# A minibinder for a bacterial OmpA-like domain

The target is a bacterial OmpA-like domain-containing protein, possibly represented here by a single domain. Its site combines an exposed β-strand with a neighbouring helix. All structures and outcomes described here are predictions from a model; none comes from an experiment.

Target sequence: MVIKEKIPEANIVLAGHTDSSGTEKYNDNLSLLRAKAVESYLKDKRGMPPDRIIVKGYGENAPIATNETKEGQARNRRVELLAAGKEGPAERLTP

Starting binder, 65 residues: SPLRLRATIRRRIRRGGREFNVTTIVYRSDDGNFLIIVLESVDPRFDAEITASDLYEALRRALRI

A model of the two together, with the target as the first chain:
Amino acid sequence: MVIKEKIPEANIVLAGHTDSSGTEKYNDNLSLLRAKAVESYLKDKRGMPPDRIIVKGYGENAPIATNETKEGQARNRRVELLAAGKEGPAERLTP
Amino acid sequence: SPLRLRATIRRRIRRGGREFNVTTIVYRSDDGNFLIIVLESVDPRFDAEITASDLYEALRRALRI
């Protein structure tokens, strides 16, 4: 698998996010489900090793844009993939 | 080492009678050891296959020898 060969010691974090539509509880679950679905695709379709992927759901609690515009909401509806060499990528993502 | 914007890729995808507009943004540190790929979706309905395939392709390109 290409990813394994290129970054053999990399940890991968998949972080799911939503805009602020709906309840916080709904968005917490949705963001995690989104990240898990991406993880499943990478493992099942692309053979990525499961022990190198950390999945997190942040709900609506880590916006990168305003939720008061459609454009900002679209930016907040996102999945982030972080890959780092010998250092933990989770500490490199700031909310 | 600061993260720098390396690519912005916009795709319009038709699937099941729907149109998905996705933006994939790639950031990489100056030392090359850290990579962040962000996929943003204009459509509030999530499509896991599109999201995962676009993220994978961006990752593969960023890690090319």

Initially, the binder's third strand pairs through its backbone with the target segment from R77 to G85, while the binder's helix rests against target V38, Y41 and L42. Each step mutates the baseline, the best binder so far, and is judged against it.

Step 1. S41R with E49M is predicted to bind far worse. In the baseline, binder S41 hydrogen-bonds to target R77 at the end of the strand pairing, and binder E49 lies against target Y41. The variant has no reliable pose. An arginine beside target R75 and R77 may be repelled, though either mutation could be responsible.

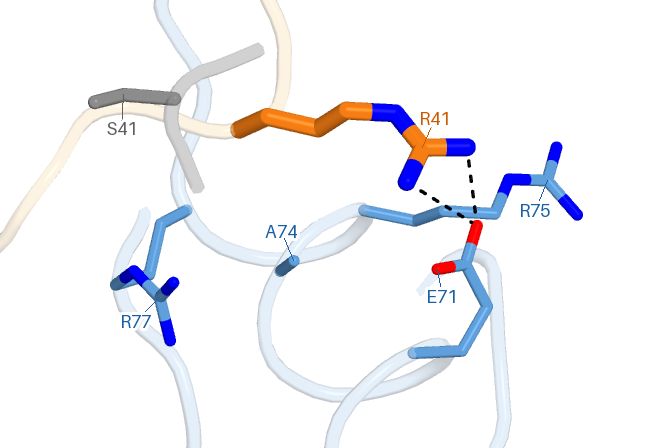
S41R near target R75 and R77, with the old side chain gray, the new one orange and target residues blue. Throughout, dashed lines are the polar contacts of just the one model drawn; the text goes by what most predictions agree on, which may be fewer bonds.

Step 2. N33T with A52F is expected to hurt greatly. Binder position 33 keeps its backbone bond to target G85, and F52 meets target V38 and Y41 as alanine did. However, the binder shifts, its S53 leaving target Y41 and its Y56 leaving target L42. The phenyl ring may wedge the helices apart.

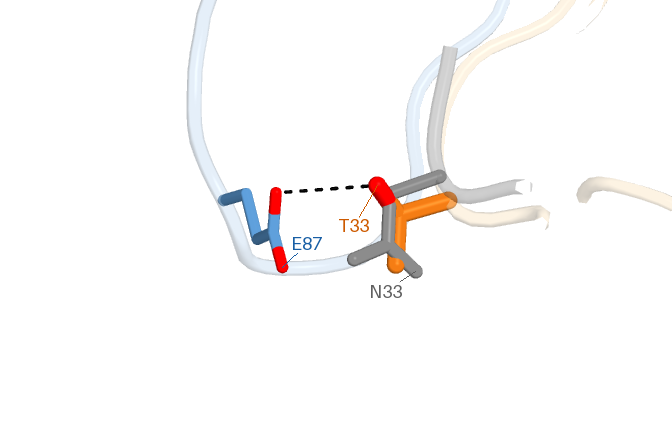
N33T beside target E87.

Step 3. A52I with S53D gives a much poorer predicted binder. The larger I52 adds target A37 to its neighbours, but the pose moves and binder positions 49 and 53 both lose target Y41. Extra bulk at 52 is again a suspect, as is placing a charge against the aromatic ring.

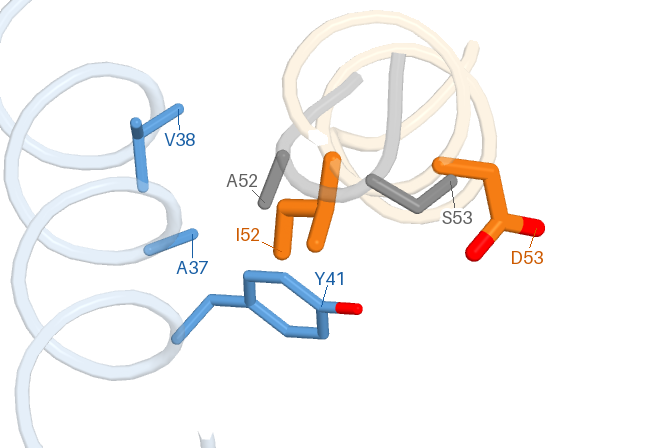
A52I and S53D with target A37, V38 and Y41.

Step 4. For L35M with E40D, the predicted effect is negative. The shorter D40 gives up the salt bridge to target R75 and forms a backbone bond with target R77. M35 trades its backbone bond to target A83 for packing on target L82, and binder F34 takes over that bond. The pairing slips, apparently into a less favorable arrangement.

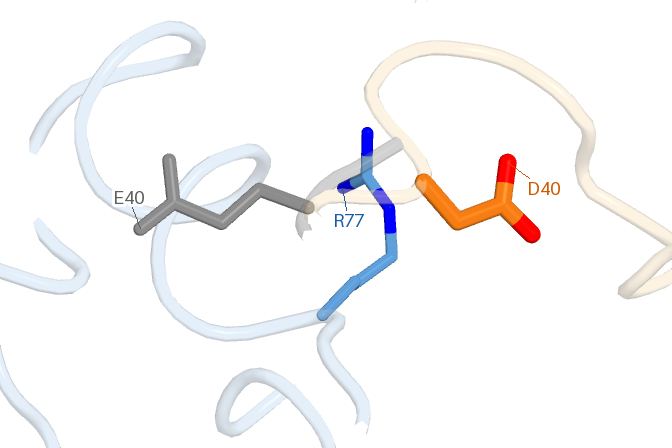
E40D near target R77, with the old binder laid onto the new pose.

Step 5. I36L with L39M is predicted to bind better, and both mutations enter the baseline. Binder position 36 still rests on target L82, and position 39 retains its backbone bond to target V79. Both side chains remain hydrophobic, and the unchanged contacts leave the gain unexplained.

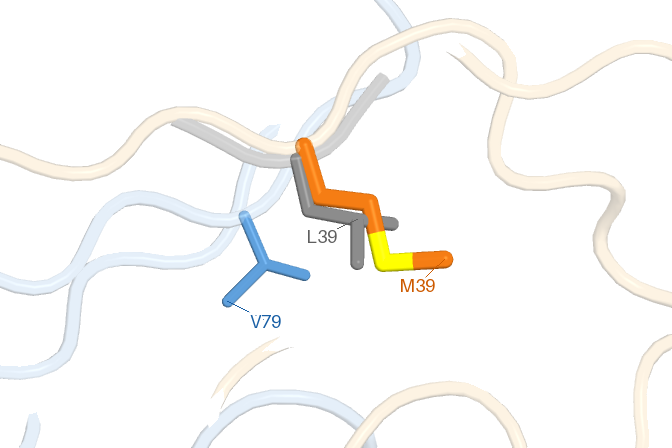
L39M beside target V79.

Step 6. F34Y with E40V has a strongly negative predicted effect. Binder F34 had covered target A84, and binder E40 had formed the salt bridge to target R75. One mutation adds a hydroxyl and the other removes a charge, but with no dependable pose their roles cannot be separated.

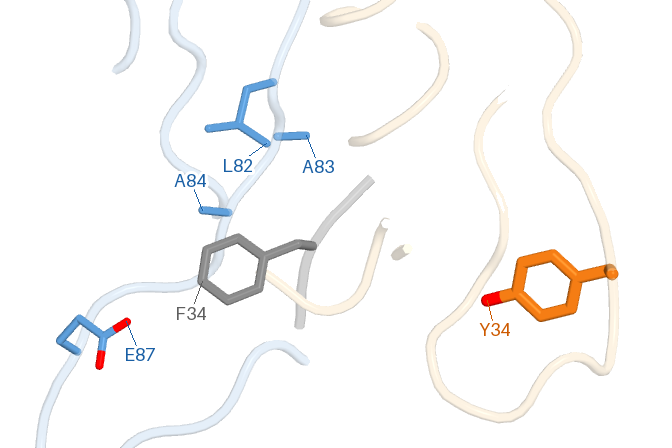
F34Y near target L82, A83 and A84, with the variant laid onto the earlier design's pose.

Step 7. N33I with Y56T is expected to hurt badly. I33 keeps the backbone bond to target G85 and reaches target I3 as the pose shifts. On the binder's helix, Y56 had spanned target Y41, L42 and R46, whereas threonine touches only the tyrosine. The loss of that broad aromatic cover plausibly outweighs the new contact.

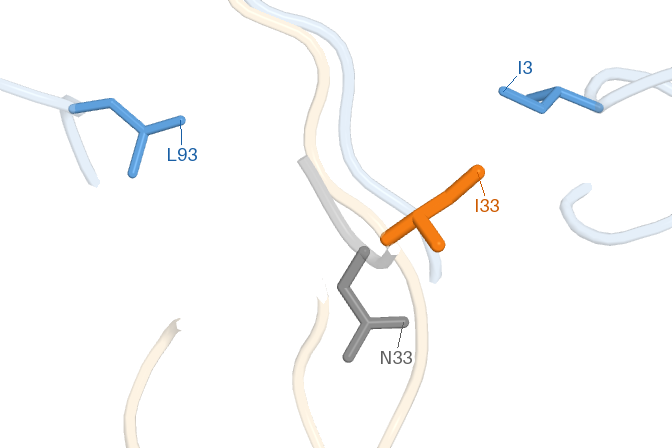
N33I with target I3 and L93.

Step 8. E40W with S53A is predicted to bind much worse. Tryptophan cannot make the salt bridge from binder position 40 to target R75, and alanine removes a hydroxyl next to target Y41. The model finds no convincing placement. The bulky indole is the more drastic change, although it is not tested alone.

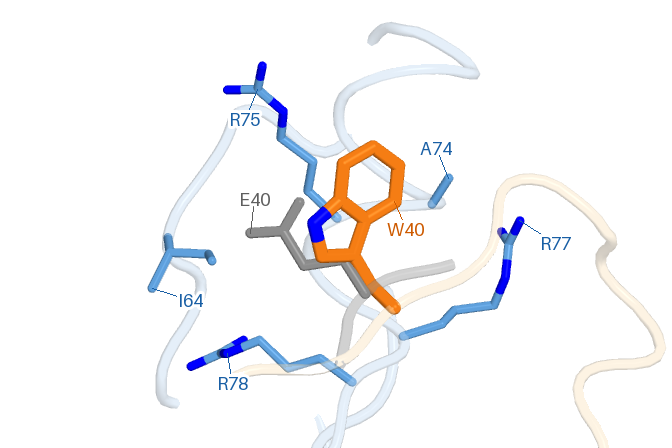
E40W near target R75, R77 and R78.

Step 9. M39S with E40V is expected to help, and the pair is carried forward. The strand slides by one residue: V40 takes over the backbone bond to target V79, while S39 lies against target E80. Binder N33 and L35 release target G85 and A83, which now pair with binder F34 and L36. The link to target R75 goes, but target E87 gains a backbone bond from binder G32 and a salt bridge from binder R28. Because strand side chains alternate between faces, the slide plausibly turns position 40 toward a more hydrophobic setting that suits valine. E40V also appeared in step 6, so its effect seems to depend on the accompanying residues.

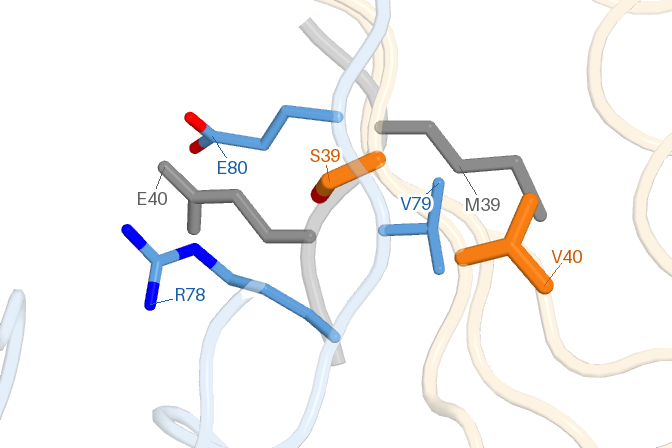
E40V and M39S with target R78, V79 and E80, the old binder laid onto the new pose.

Step 10. F34V with Y56L makes a far poorer predicted binder. Binder F34 had stretched along target A83 to K86. Binder Y56 had contacted target L42, K45, R46 and M48, also hydrogen-bonding to the backbone of R46. No trustworthy pose remains, suggesting that smaller aliphatic groups cannot replace at least one of these rings.

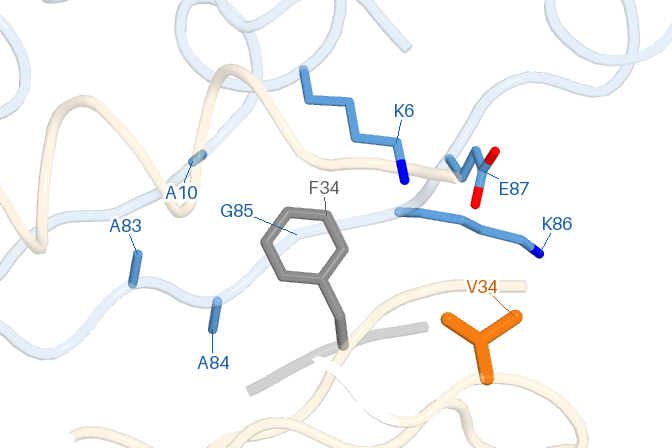
F34V near target A83 to E87, with the variant laid onto the earlier design's pose.

Step 11. With R28Q and E49I, the predicted effect is sharply negative. Neutral Q28 loses the salt bridge to target E87, and I49 no longer holds target Y41. The binder moves, and although its A52 and L55 reach target V38, its F34, V42 and F46 each lose packing. The charge pair may help secure this end of the sheet.

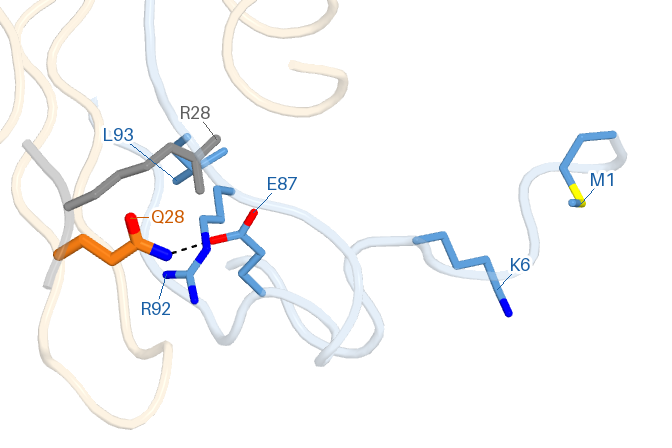
R28Q near target E87, R92 and L93.

Step 12. A48Y with L59K is predicted to bind far worse. Binder A48 had nestled among target A37, V38 and Y41, and binder L59 against target I7 and L81. The variant cannot be placed with confidence. Crowding at the first site and burial of a charge at the second are both plausible causes.

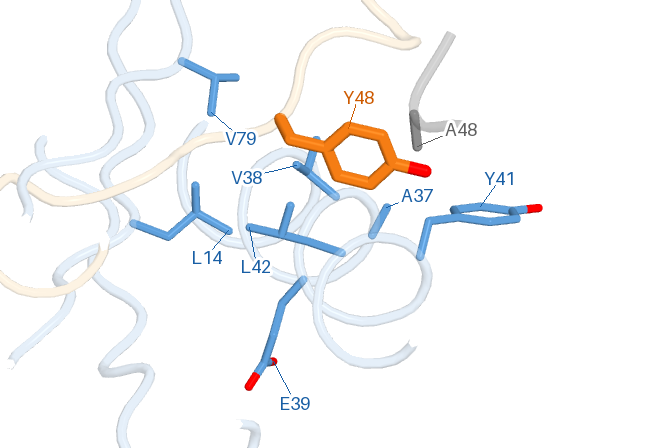
A48Y near target A37, V38 and Y41, with the variant laid onto the earlier design's pose.

Step 13. E49Y with L63F is expected to hurt. Y49 stays on target Y41, while F63 keeps target K6 and I7 but exchanges target I3 for G88 and P89. Binder A7, I9 and V26 pick up the target's C-terminal tail, and the salt bridge from binder R28 to target E87 disappears. The added packing apparently does not compensate.

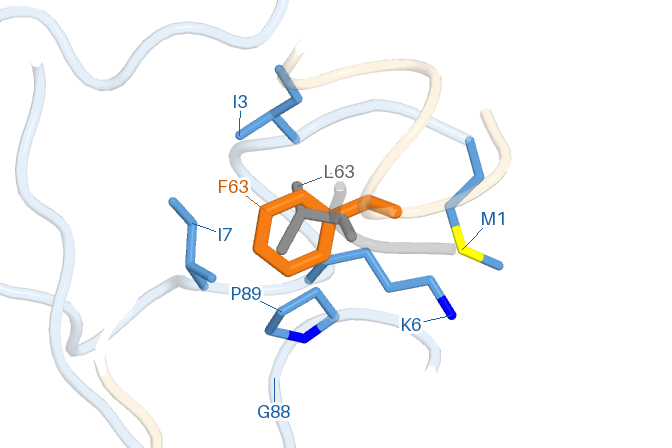
L63F with target K6, I7, G88 and P89.

Step 14. I37L with A48Q yields a much poorer predicted binder. L37 only grazes target L82, where isoleucine had packed, and Q48 moves off target V38 and Y41 toward R34. Binder F46 and T51 also lose target V38, despite new contacts elsewhere. Glutamine is probably too long and polar for this hollow, and leucine may suit the strand less than β-branched isoleucine.

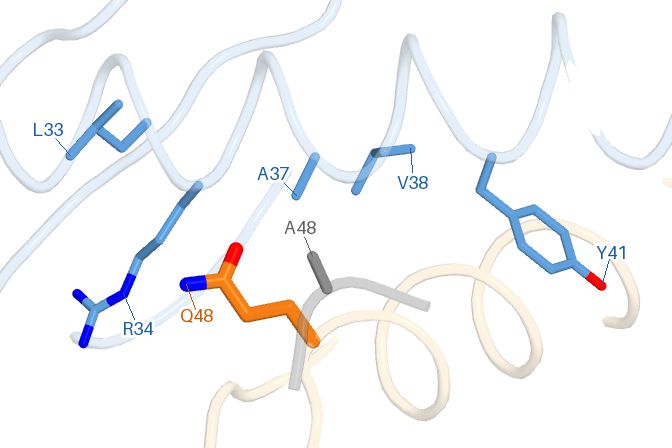
A48Q with target R34, A37, V38 and Y41.

Step 15. L36K with E49A is predicted to bind worse. K36 preserves the backbone bond to target A83 and adds a salt bridge to target E87, while A49 still touches target Y41. The contacts do not explain the decline, but a new charge pair evidently does not guarantee improvement.

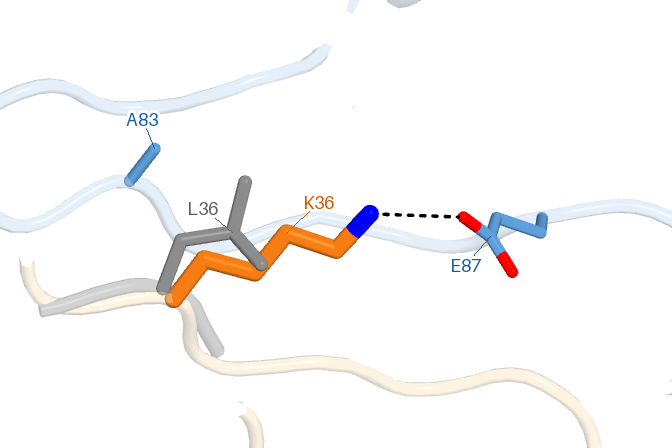
L36K with target A83 and E87.

Step 16. For L36I with P44D, the predicted effect is positive, and both mutations join the baseline. The restored I36 keeps the backbone bond to target A83, and loop position 44 has no lasting target contact before or after. The gains arise elsewhere: binder D43 forms a backbone hydrogen bond to target R34, and binder L55 settles on target L81. Removing proline may let the loop adjust, and isoleucine may stabilize the strand.

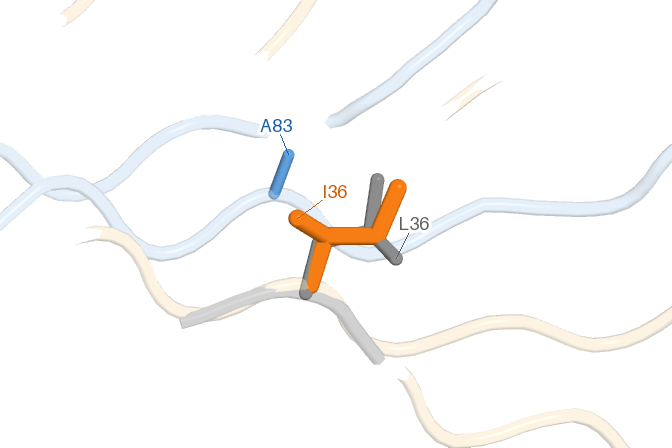
L36I beside target A83.

Step 17. L35Y with A52Q is expected to hurt severely. Y35 packs against target A84, which leucine only brushed, and Q52 leaves target L42 to hydrogen-bond with the backbone of target A37. Meanwhile binder F34 loses target P8, and binder Y56 loses target K45 and its hydrogen bond to target R46. A larger residue at 52 again seems to disturb the packing around it.

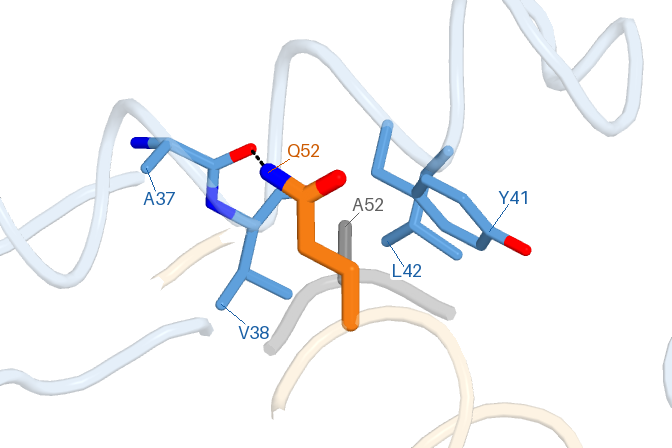
A52Q with target A37, V38, Y41 and L42.

Step 18. S39D with A48V is predicted to bind much worse. Serine had scarcely met the target strand, whereas D39 forms a salt bridge to target R75. V48 keeps target A37 and V38 but loses Y41. The pose shifts, and binder R28 and G32 both release target E87. Either the new charge pair or valine's bulk may push the binder out of alignment.

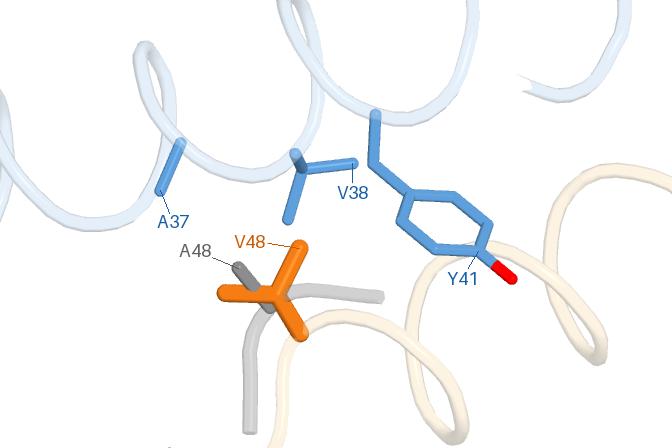
A48V with target A37, V38 and Y41.

Step 19. For N33Y with F34Y, the predicted effect is essentially neutral, and the baseline stays. Y33 lies on target K86 as asparagine did. Y34 retains the backbone bond to target G85 and the packing along the target strand, exchanging target P8 and A10 for E87. Unlike in step 6, a design carrying F34Y holds its place, perhaps because the ring's surroundings have changed.

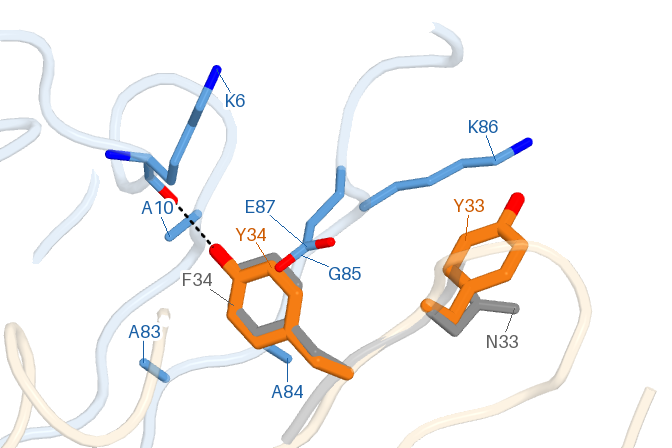
F34Y and N33Y near target A10 and A83 to E87.

The best design is the baseline from step 16, a far better predicted binder than the start, from which it differs by L39S, E40V and P44D.

Final sequence: SPLRLRATIRRRIRRGGREFNVTTIVYRSDDGNFLIIVSVSVDDRFDAEITASDLYEALRRALRI

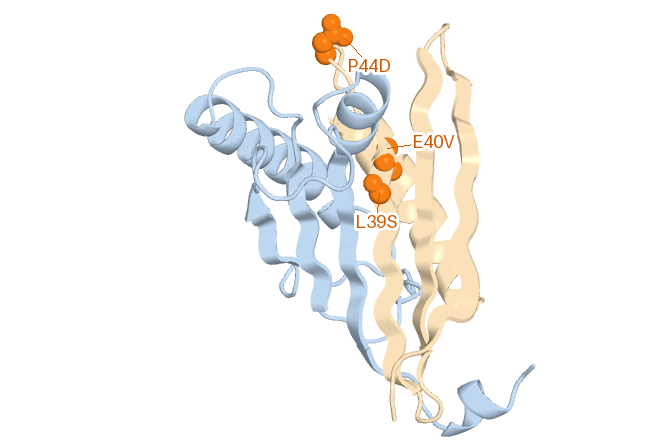
The final complex, with the target pale blue, the binder pale orange and side chains that differ from the start as orange spheres.

Since mutations were tested in pairs, preferences at single positions are inferences. The predictions favor a long strand pairing in which binder G32, F34, I36, V38, V40 and V42 bond through their backbones to target E87, G85, A83, L81, V79 and R77, respectively. This alignment goes with serine at binder position 39, β-branched hydrophobic residues at 36, 37 and 40, and an arginine at 28 to meet target E87. Aspartate is favored over proline at binder position 44.

Against the target helix, the predictions favor alanine at binder positions 48 and 52, close to target Y41, and a tyrosine at 56 that covers target L42 and bonds to the backbone of target R46. Binder position 34 suits an aromatic ring, and leucines at 55, 59 and 63 cover the hydrophobic surface of target L81 and I7. They disfavor enlarging the two alanines, shrinking the aromatics, placing a charge at binder position 59, and gaining contacts at the expense of those to target E87.